The surface this nanobody covers lies on the fibronectin type-III domain of human Fibronectin type 3 and ankyrin repeat domains protein 1. It consists of β-strands bearing both hydrophobic and charged side chains, flanked by loops and a short helix.

Target sequence: PPSKPHPPVVGKVTHHSIELYWDLEKKAKRQGPQEQWFRFSIEEEDPKMHTYGIIYTGYATKHVVEGLEPRTLYRFRLKVTSPSGECEYSPLVSVSTTREP

Starting nanobody: QVQLQESGGGLVQAGGSLRLSCAVSGSISSLNIMGWYRQAPGKQREFVASIDSHGEKPYRDSVKGRFTISRDNAKNTVYLQMNSLKPEDTAVYYCNAVQASPRRRRGGGDYWGQGTQVTVSS

The two are predicted to dock like this:
Amino acid sequence: PPSKPHPPVVGKVTHHSIELYWDLEKKAKRQGPQEQWFRFSIEEEDPKMHTYGIIYTGYATKHVVEGLEPRTLYRFRLKVTSPSGECEYSPLVSVSTTREP
Amino acid sequence: QVQLQESGGGLVQAGGSLRLSCAVSGSISSLNIMGWYRQAPGKQREFVASIDSHGEKPYRDSVKGRFTISRDNAKNTVYLQMNSLKPEDTAVYYCNAVQASPRRRRGGGDYWGQGTQVTVSS
């Protein structure tokens, strides 16, 4: 099973977008045979229901979450899916968008 | 609810071909990734191939050049064309689909089929 990943790292933040990246998790998962493929998902927590929606899934190590509201707190986690299809989740990272310019 | 149904498995001699299909039904919105995994008896399930919304098609190294993944968006179906089959390709093949909900819309999920048996005899 995959090891528990670190939360995605917050990059550039604007009033309507949040950049997230996890390059180190991909590098950490590429040990052993060349045929190991890990898939990454970014999930956003619904603050009222405490459920999660998948907002990105794929093989990249960066994603810009767009269409967000200004001055709003968002919570994200990284889901890592191993080549066997088993998955593990990071802790949440909390980040607020800025005010409008 | 999204449901996945694999078909097209069977028994084939080494060197032969099979085409697997995975039909997606239920409450479908857009699918981001569809793909195939396989599991042989007593072994860990392993990635075979996937196709994402941009048309990228990663393959397991051992099947590259022999297997081709494709998707028919009108039918919500993914295919795996398997050529030059070898006994080591014997496994149950599982379809996987992931549905993302962009921007705070709730929904989506990571869905798996029940599997289809592929047996390659020498």

Residues are numbered sequentially along each chain, not by an antibody scheme. At the start, the binder's CDR3 lies along the target strand from I54 to T57 and reaches the basic residues R39 and K79. CDR1 meets target R39, T57 and Y59, CDR2 meets W37 and Y59, and the framework covers E35 and the stretch from P83 to G85. All structures and effects on binding here are computed rather than measured. Each variant is compared with the baseline, the best design up to that point.

## Variant 1: S101R

S101R, in CDR3, ranks lower than the starting design. Binder S101 makes a backbone-to-backbone hydrogen bond with target I54. Arginine could in principle keep that bond, but the variant cannot be placed reliably on the target, so the cause remains unclear.

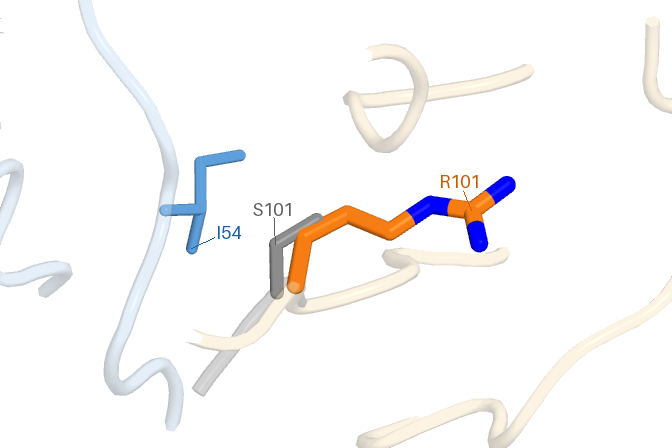
S101R beside target I54, with the old side chain in gray, the new one in orange and the target in blue. Each close-up shows one of several predicted models, with close polar atoms joined by dashes; a bond that most other predictions lack is treated as absent in the text.

## Variant 2: P58I and A100V

Together, P58I in CDR2 and A100V in CDR3 are predicted to bind far better, and both enter the baseline. At binder position 58, proline rests against target W37 and Y59, whereas isoleucine meets Q34 and Y59. At 100, valine keeps alanine's contacts with target I54 and I55 and adds Y56.

Larger hydrophobic side chains plausibly fill these patches more completely. Neither replacement can take the credit alone, and other contacts shift too: binder V98 gains target I54, while binder S50 loses its hydrogen bond to target Y59.

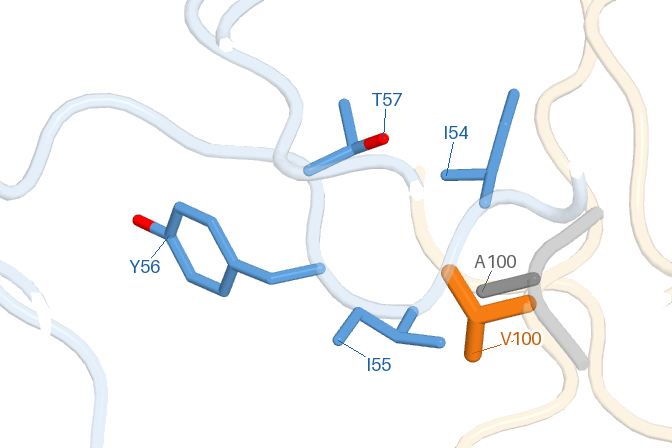
A100V with target I54, I55, Y56 and T57.

## Variant 3: I33Y and D110S

With I33Y in CDR1 and D110S in CDR3, the design ranks about level, and the baseline stays. Tyrosine gives up isoleucine's packing against target T57 but stays against R39 and hydrogen-bonds to it. Serine loses aspartate's salt bridges to target R39 and K79, and binder N96 also loses its bond to R39. The tyrosine may offset these losses, although the pair cannot establish that.

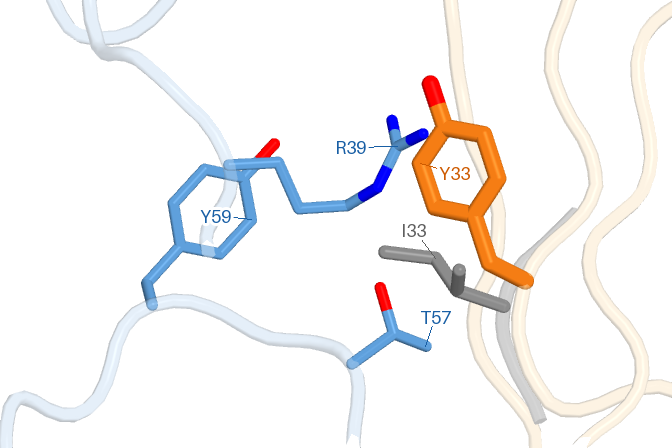
I33Y with target R39, T57 and Y59.

## Variant 4: D110F

D110F is predicted to weaken binding greatly. The new ring lies against target T81 and C87, but both salt bridges disappear. Hydrophobic contact appears to be a poor substitute for a negative charge beside target R39 and K79.

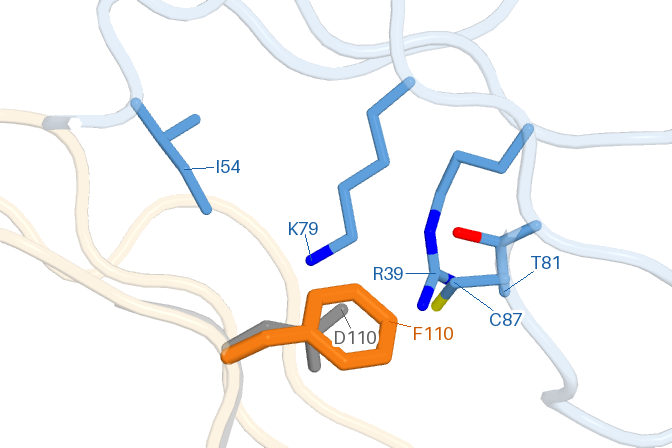
D110F among target R39, K79, T81 and C87.

## Variant 5: G109L

The CDR3 replacement G109L comes out far behind in the prediction. Glycine and leucine both only graze target I54, so the local contacts do not explain the drop. Binder F47 loses its packing against target P83, but that also happens in variant 3, which ranks level. Perhaps the loop needs a backbone shape that glycine adopts more easily.

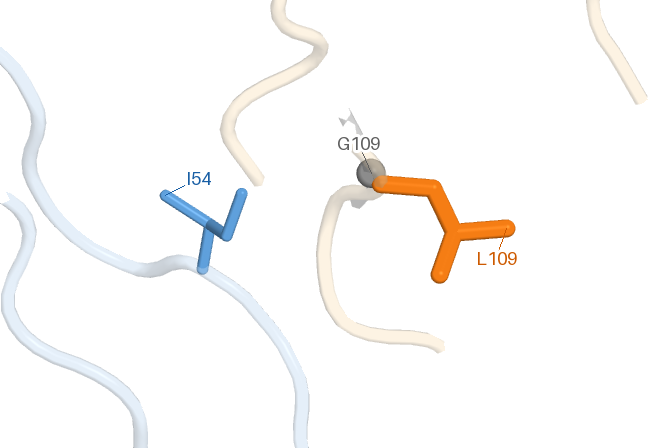
G109L near target I54.

## Variant 6: I33L

I33L ranks far lower than the baseline. Isoleucine touches target R39 and T57, while leucine, equal in size but branched farther from the backbone, keeps only T57. The framework contacts also rearrange: binder Y37 and F47 pick up target Y59, and F47 loses its backbone hydrogen bond with target P83. A small change of shape in CDR1 seems to alter how the whole nanobody sits.

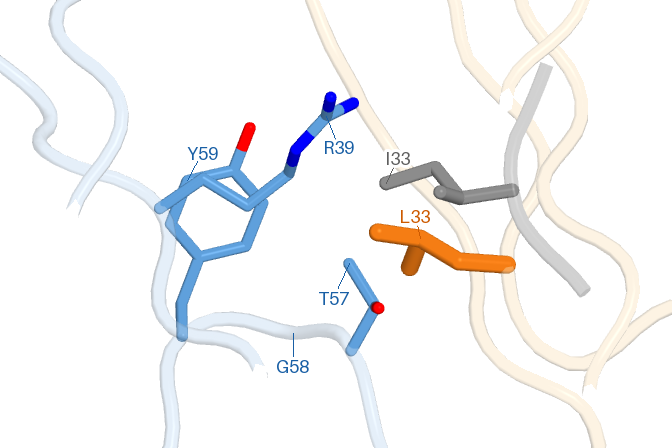
I33L with target R39, T57, G58 and Y59.

## Variant 7: G107T and D110T

Combining G107T and D110T in CDR3 gives a design predicted to bind far worse. Binder G107 brushes target Y52 through I54, where threonine finds no stable contact. At 110, neutral threonine cannot keep the salt bridges to target R39 and K79. Lost charge pairing and reduced loop freedom could both contribute.

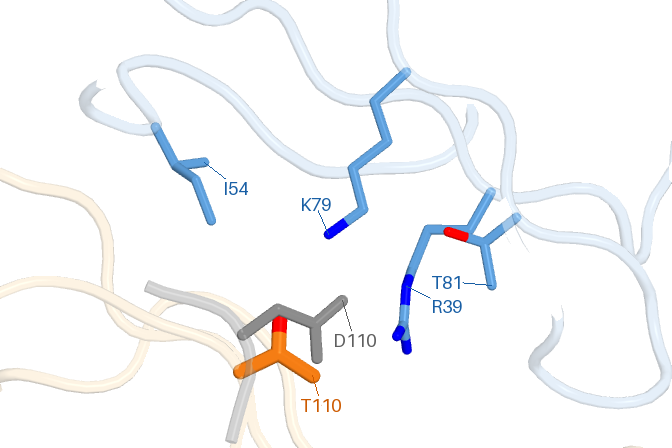
D110T with target R39, I54, K79 and T81.

## Variant 8: N96I and V100L

N96I and V100L, both in CDR3, together rank far lower. Isoleucine has no polar side-chain group to maintain asparagine's hydrogen bond with target R39. Leucine at 100 retains target I54 and Y56 but loses I55, despite being larger than valine. Either loss could matter, and the contacts gained elsewhere apparently do not compensate.

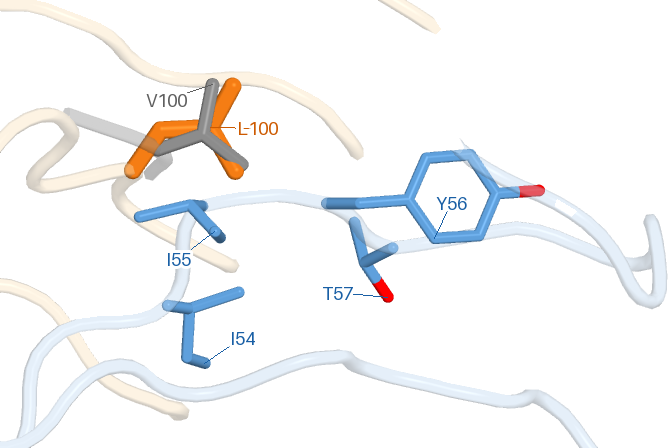
V100L along the target strand from I54 to T57.

## Variant 9: I58V

I58V, which shortens a CDR2 side chain by one carbon, is predicted to weaken binding sharply. Valine keeps target Y59 but touches W37 in place of Q34. Binder F47, R60 and D61 also each lose a contact with target E35. Isoleucine's extra reach may therefore help seat the framework against the helix carrying Q34 and E35.

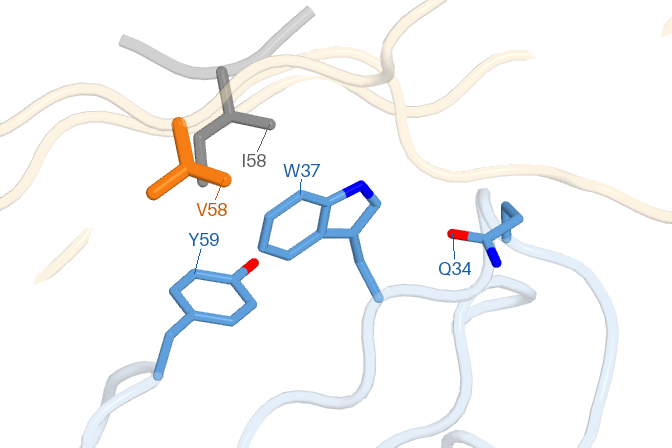
I58V with target Q34, W37 and Y59.

## Variant 10: R105L and G108F

The CDR3 pair R105L and G108F comes out behind in the prediction. Binder R105 lies against acidic target E44, while leucine has no lasting partner. Phenylalanine at 108 only skims target Y52 through I54, little more than glycine does. The loop seems to trade a charge-compatible contact for hydrophobic bulk that finds nowhere to settle.

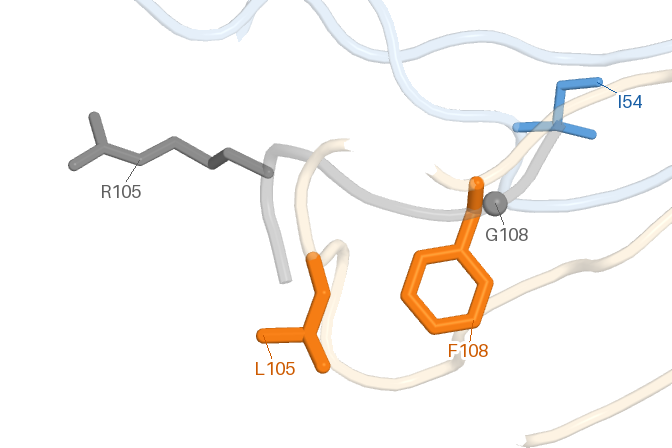
R105L and G108F near target I54, with the old binder laid onto the new pose.

## Variant 11: V98I

V98I, in CDR3, is predicted to bind worse. Isoleucine preserves valine's packing against target I54 and T57 and adds R39, but binder D110 loses its salt bridge to that same arginine. The extra carbon may intrude on the charge pair, so that one contact is gained at the expense of a more useful one.

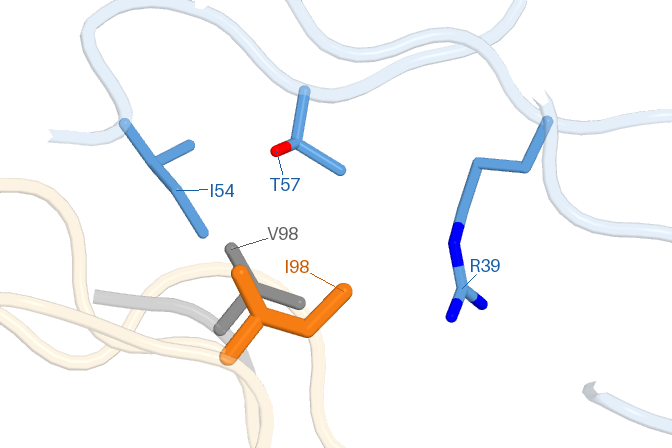
V98I with target R39, I54 and T57.

## Variant 12: R106F and D110S

R106F with D110S ranks lower. In the baseline, CDR3 residue R106 hardly reaches target D46 and G53. Phenylalanine makes fuller contact with E44, E45 and D46, though this acidic stretch is an unlikely match for a nonpolar ring. Serine again drops the salt bridges to target R39 and K79, and the ring's packing apparently fails to repay the loss.

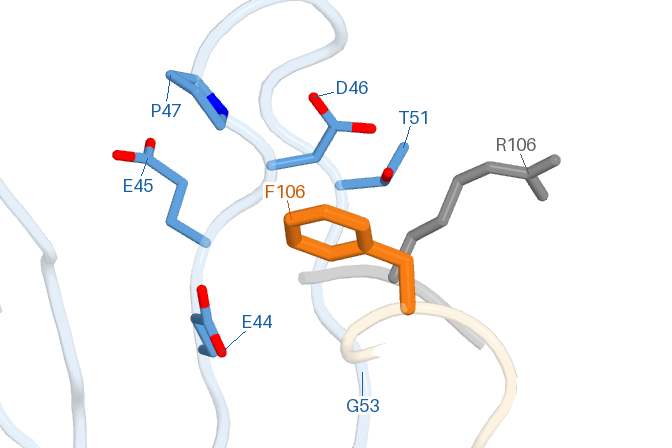
R106F beside target E44, E45, D46 and P47.

## Variant 13: V100R and S101N

Making V100R and S101N together is predicted to weaken binding. Where valine spans target I54, I55 and Y56, arginine touches only I55. Asparagine at 101 preserves the backbone hydrogen bond with target I54. Lost hydrophobic packing at 100 is thus the likelier cause, although the replacements are not tested separately.

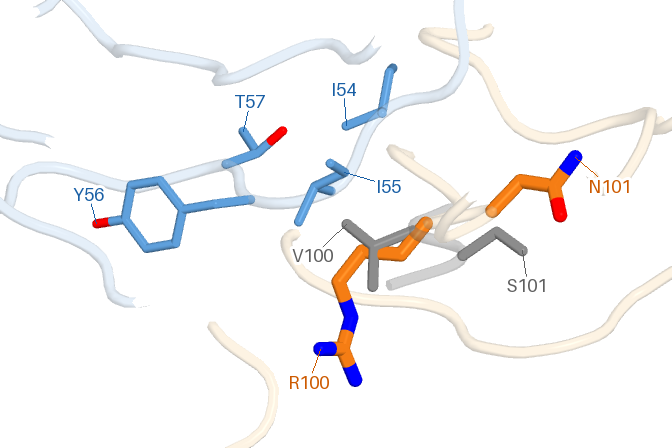
V100R and S101N with target I54, I55, Y56 and T57.

## Variant 14: G108S

G108S comes out ahead in the prediction and joins the baseline. Glycine scarcely meets target I54, whereas serine sits against it and hydrogen-bonds to its backbone. Binder R103 also gains a salt bridge with target E44 and packing against L68. A small polar side chain seems to suit this exposed strand backbone, offering a bond that the phenylalanine of variant 10 does not make.

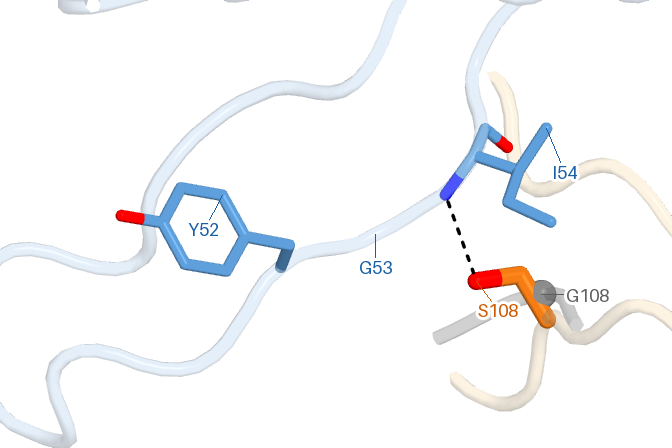
G108S with target Y52, G53 and I54.

## Variant 15: I33S and S108K

I33S combined with S108K ranks far lower. The replacements remove the isoleucine that rests on target R39 and T57 and the serine that bonds to target I54. No trustworthy model of the complex emerges, so the new contacts and each replacement's share of the effect are unknown.

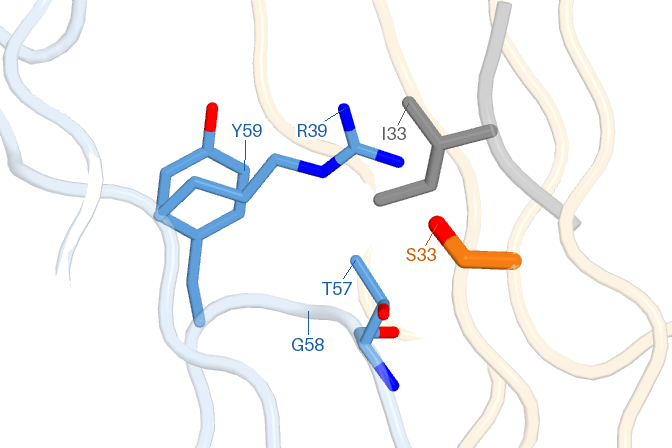
I33S with target R39, T57, G58 and Y59.

## Variant 16: V98G

With V98G, the nanobody is predicted to bind far worse. Valine bridges target I54 and T57, while glycine keeps no consistent contact, probably leaving a gap and loosening CDR3. Read alongside V98I, this suggests a site that needs filling but has little room beyond valine.

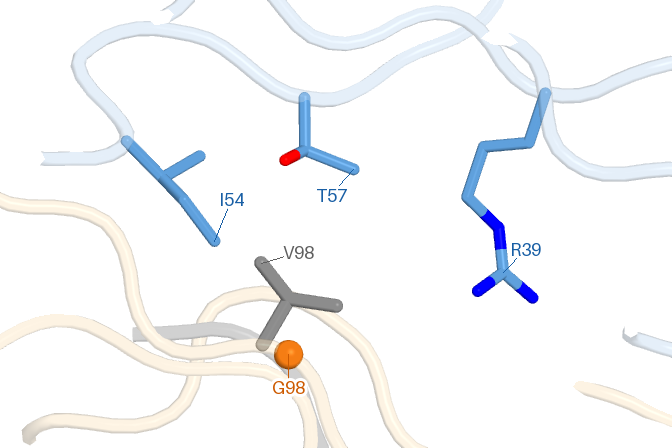
V98G with target R39, I54 and T57.

## What the target wants from a binder

The best design overall carries P58I, A100V and G108S. It ranks far higher than the start, and its interface is modelled with confidence.

Final sequence: QVQLQESGGGLVQAGGSLRLSCAVSGSISSLNIMGWYRQAPGKQREFVASIDSHGEKIYRDSVKGRFTISRDNAKNTVYLQMNSLKPEDTAVYYCNAVQVSPRRRRGSGDYWGQGTQVTVSS

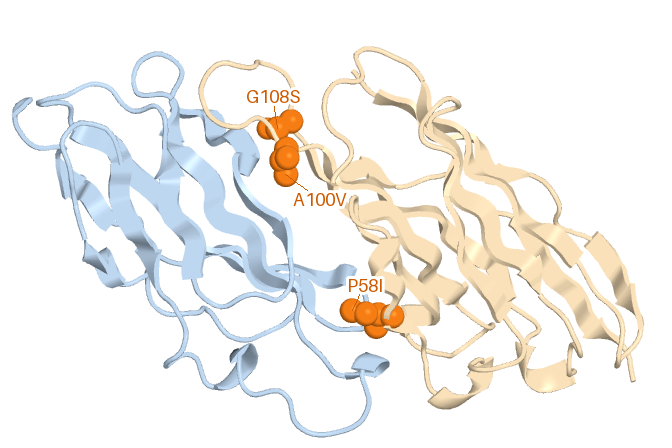
The final complex, with the target in pale blue, the binder in pale orange and the side chains that differ from the start as orange spheres.

The predictions favor closely fitted, β-branched hydrophobic side chains on the binder: I33 against target R39 and T57, I58 against Q34, W37 and Y59, and V98 and V100 along the strand from I54 to T57. Even the conservative replacements I33L, I58V and V98I rank lower.

They also favor specific polar partners around that packing. Binder S101 and the small S108 hydrogen-bond to the backbone of target I54, and binder R103 pairs with target E44. Binder N96 bonds to target R39, while acidic D110 pairs with both R39 and K79. Only alongside I33Y is that acid lost without a predicted cost. Binder framework residues Y37, R45, F47, R60 and D61 extend the interface over target E35 and P83 to G85.

The predictions argue against emptying or enlarging binder position 98, exchanging the charge at 110 for a ring, and putting a bulky residue in place of G109. Every variant that adds a large hydrophobic side chain from 105 to 110 ranks lower, while the one gain in that stretch comes from a small hydrogen-bonding residue.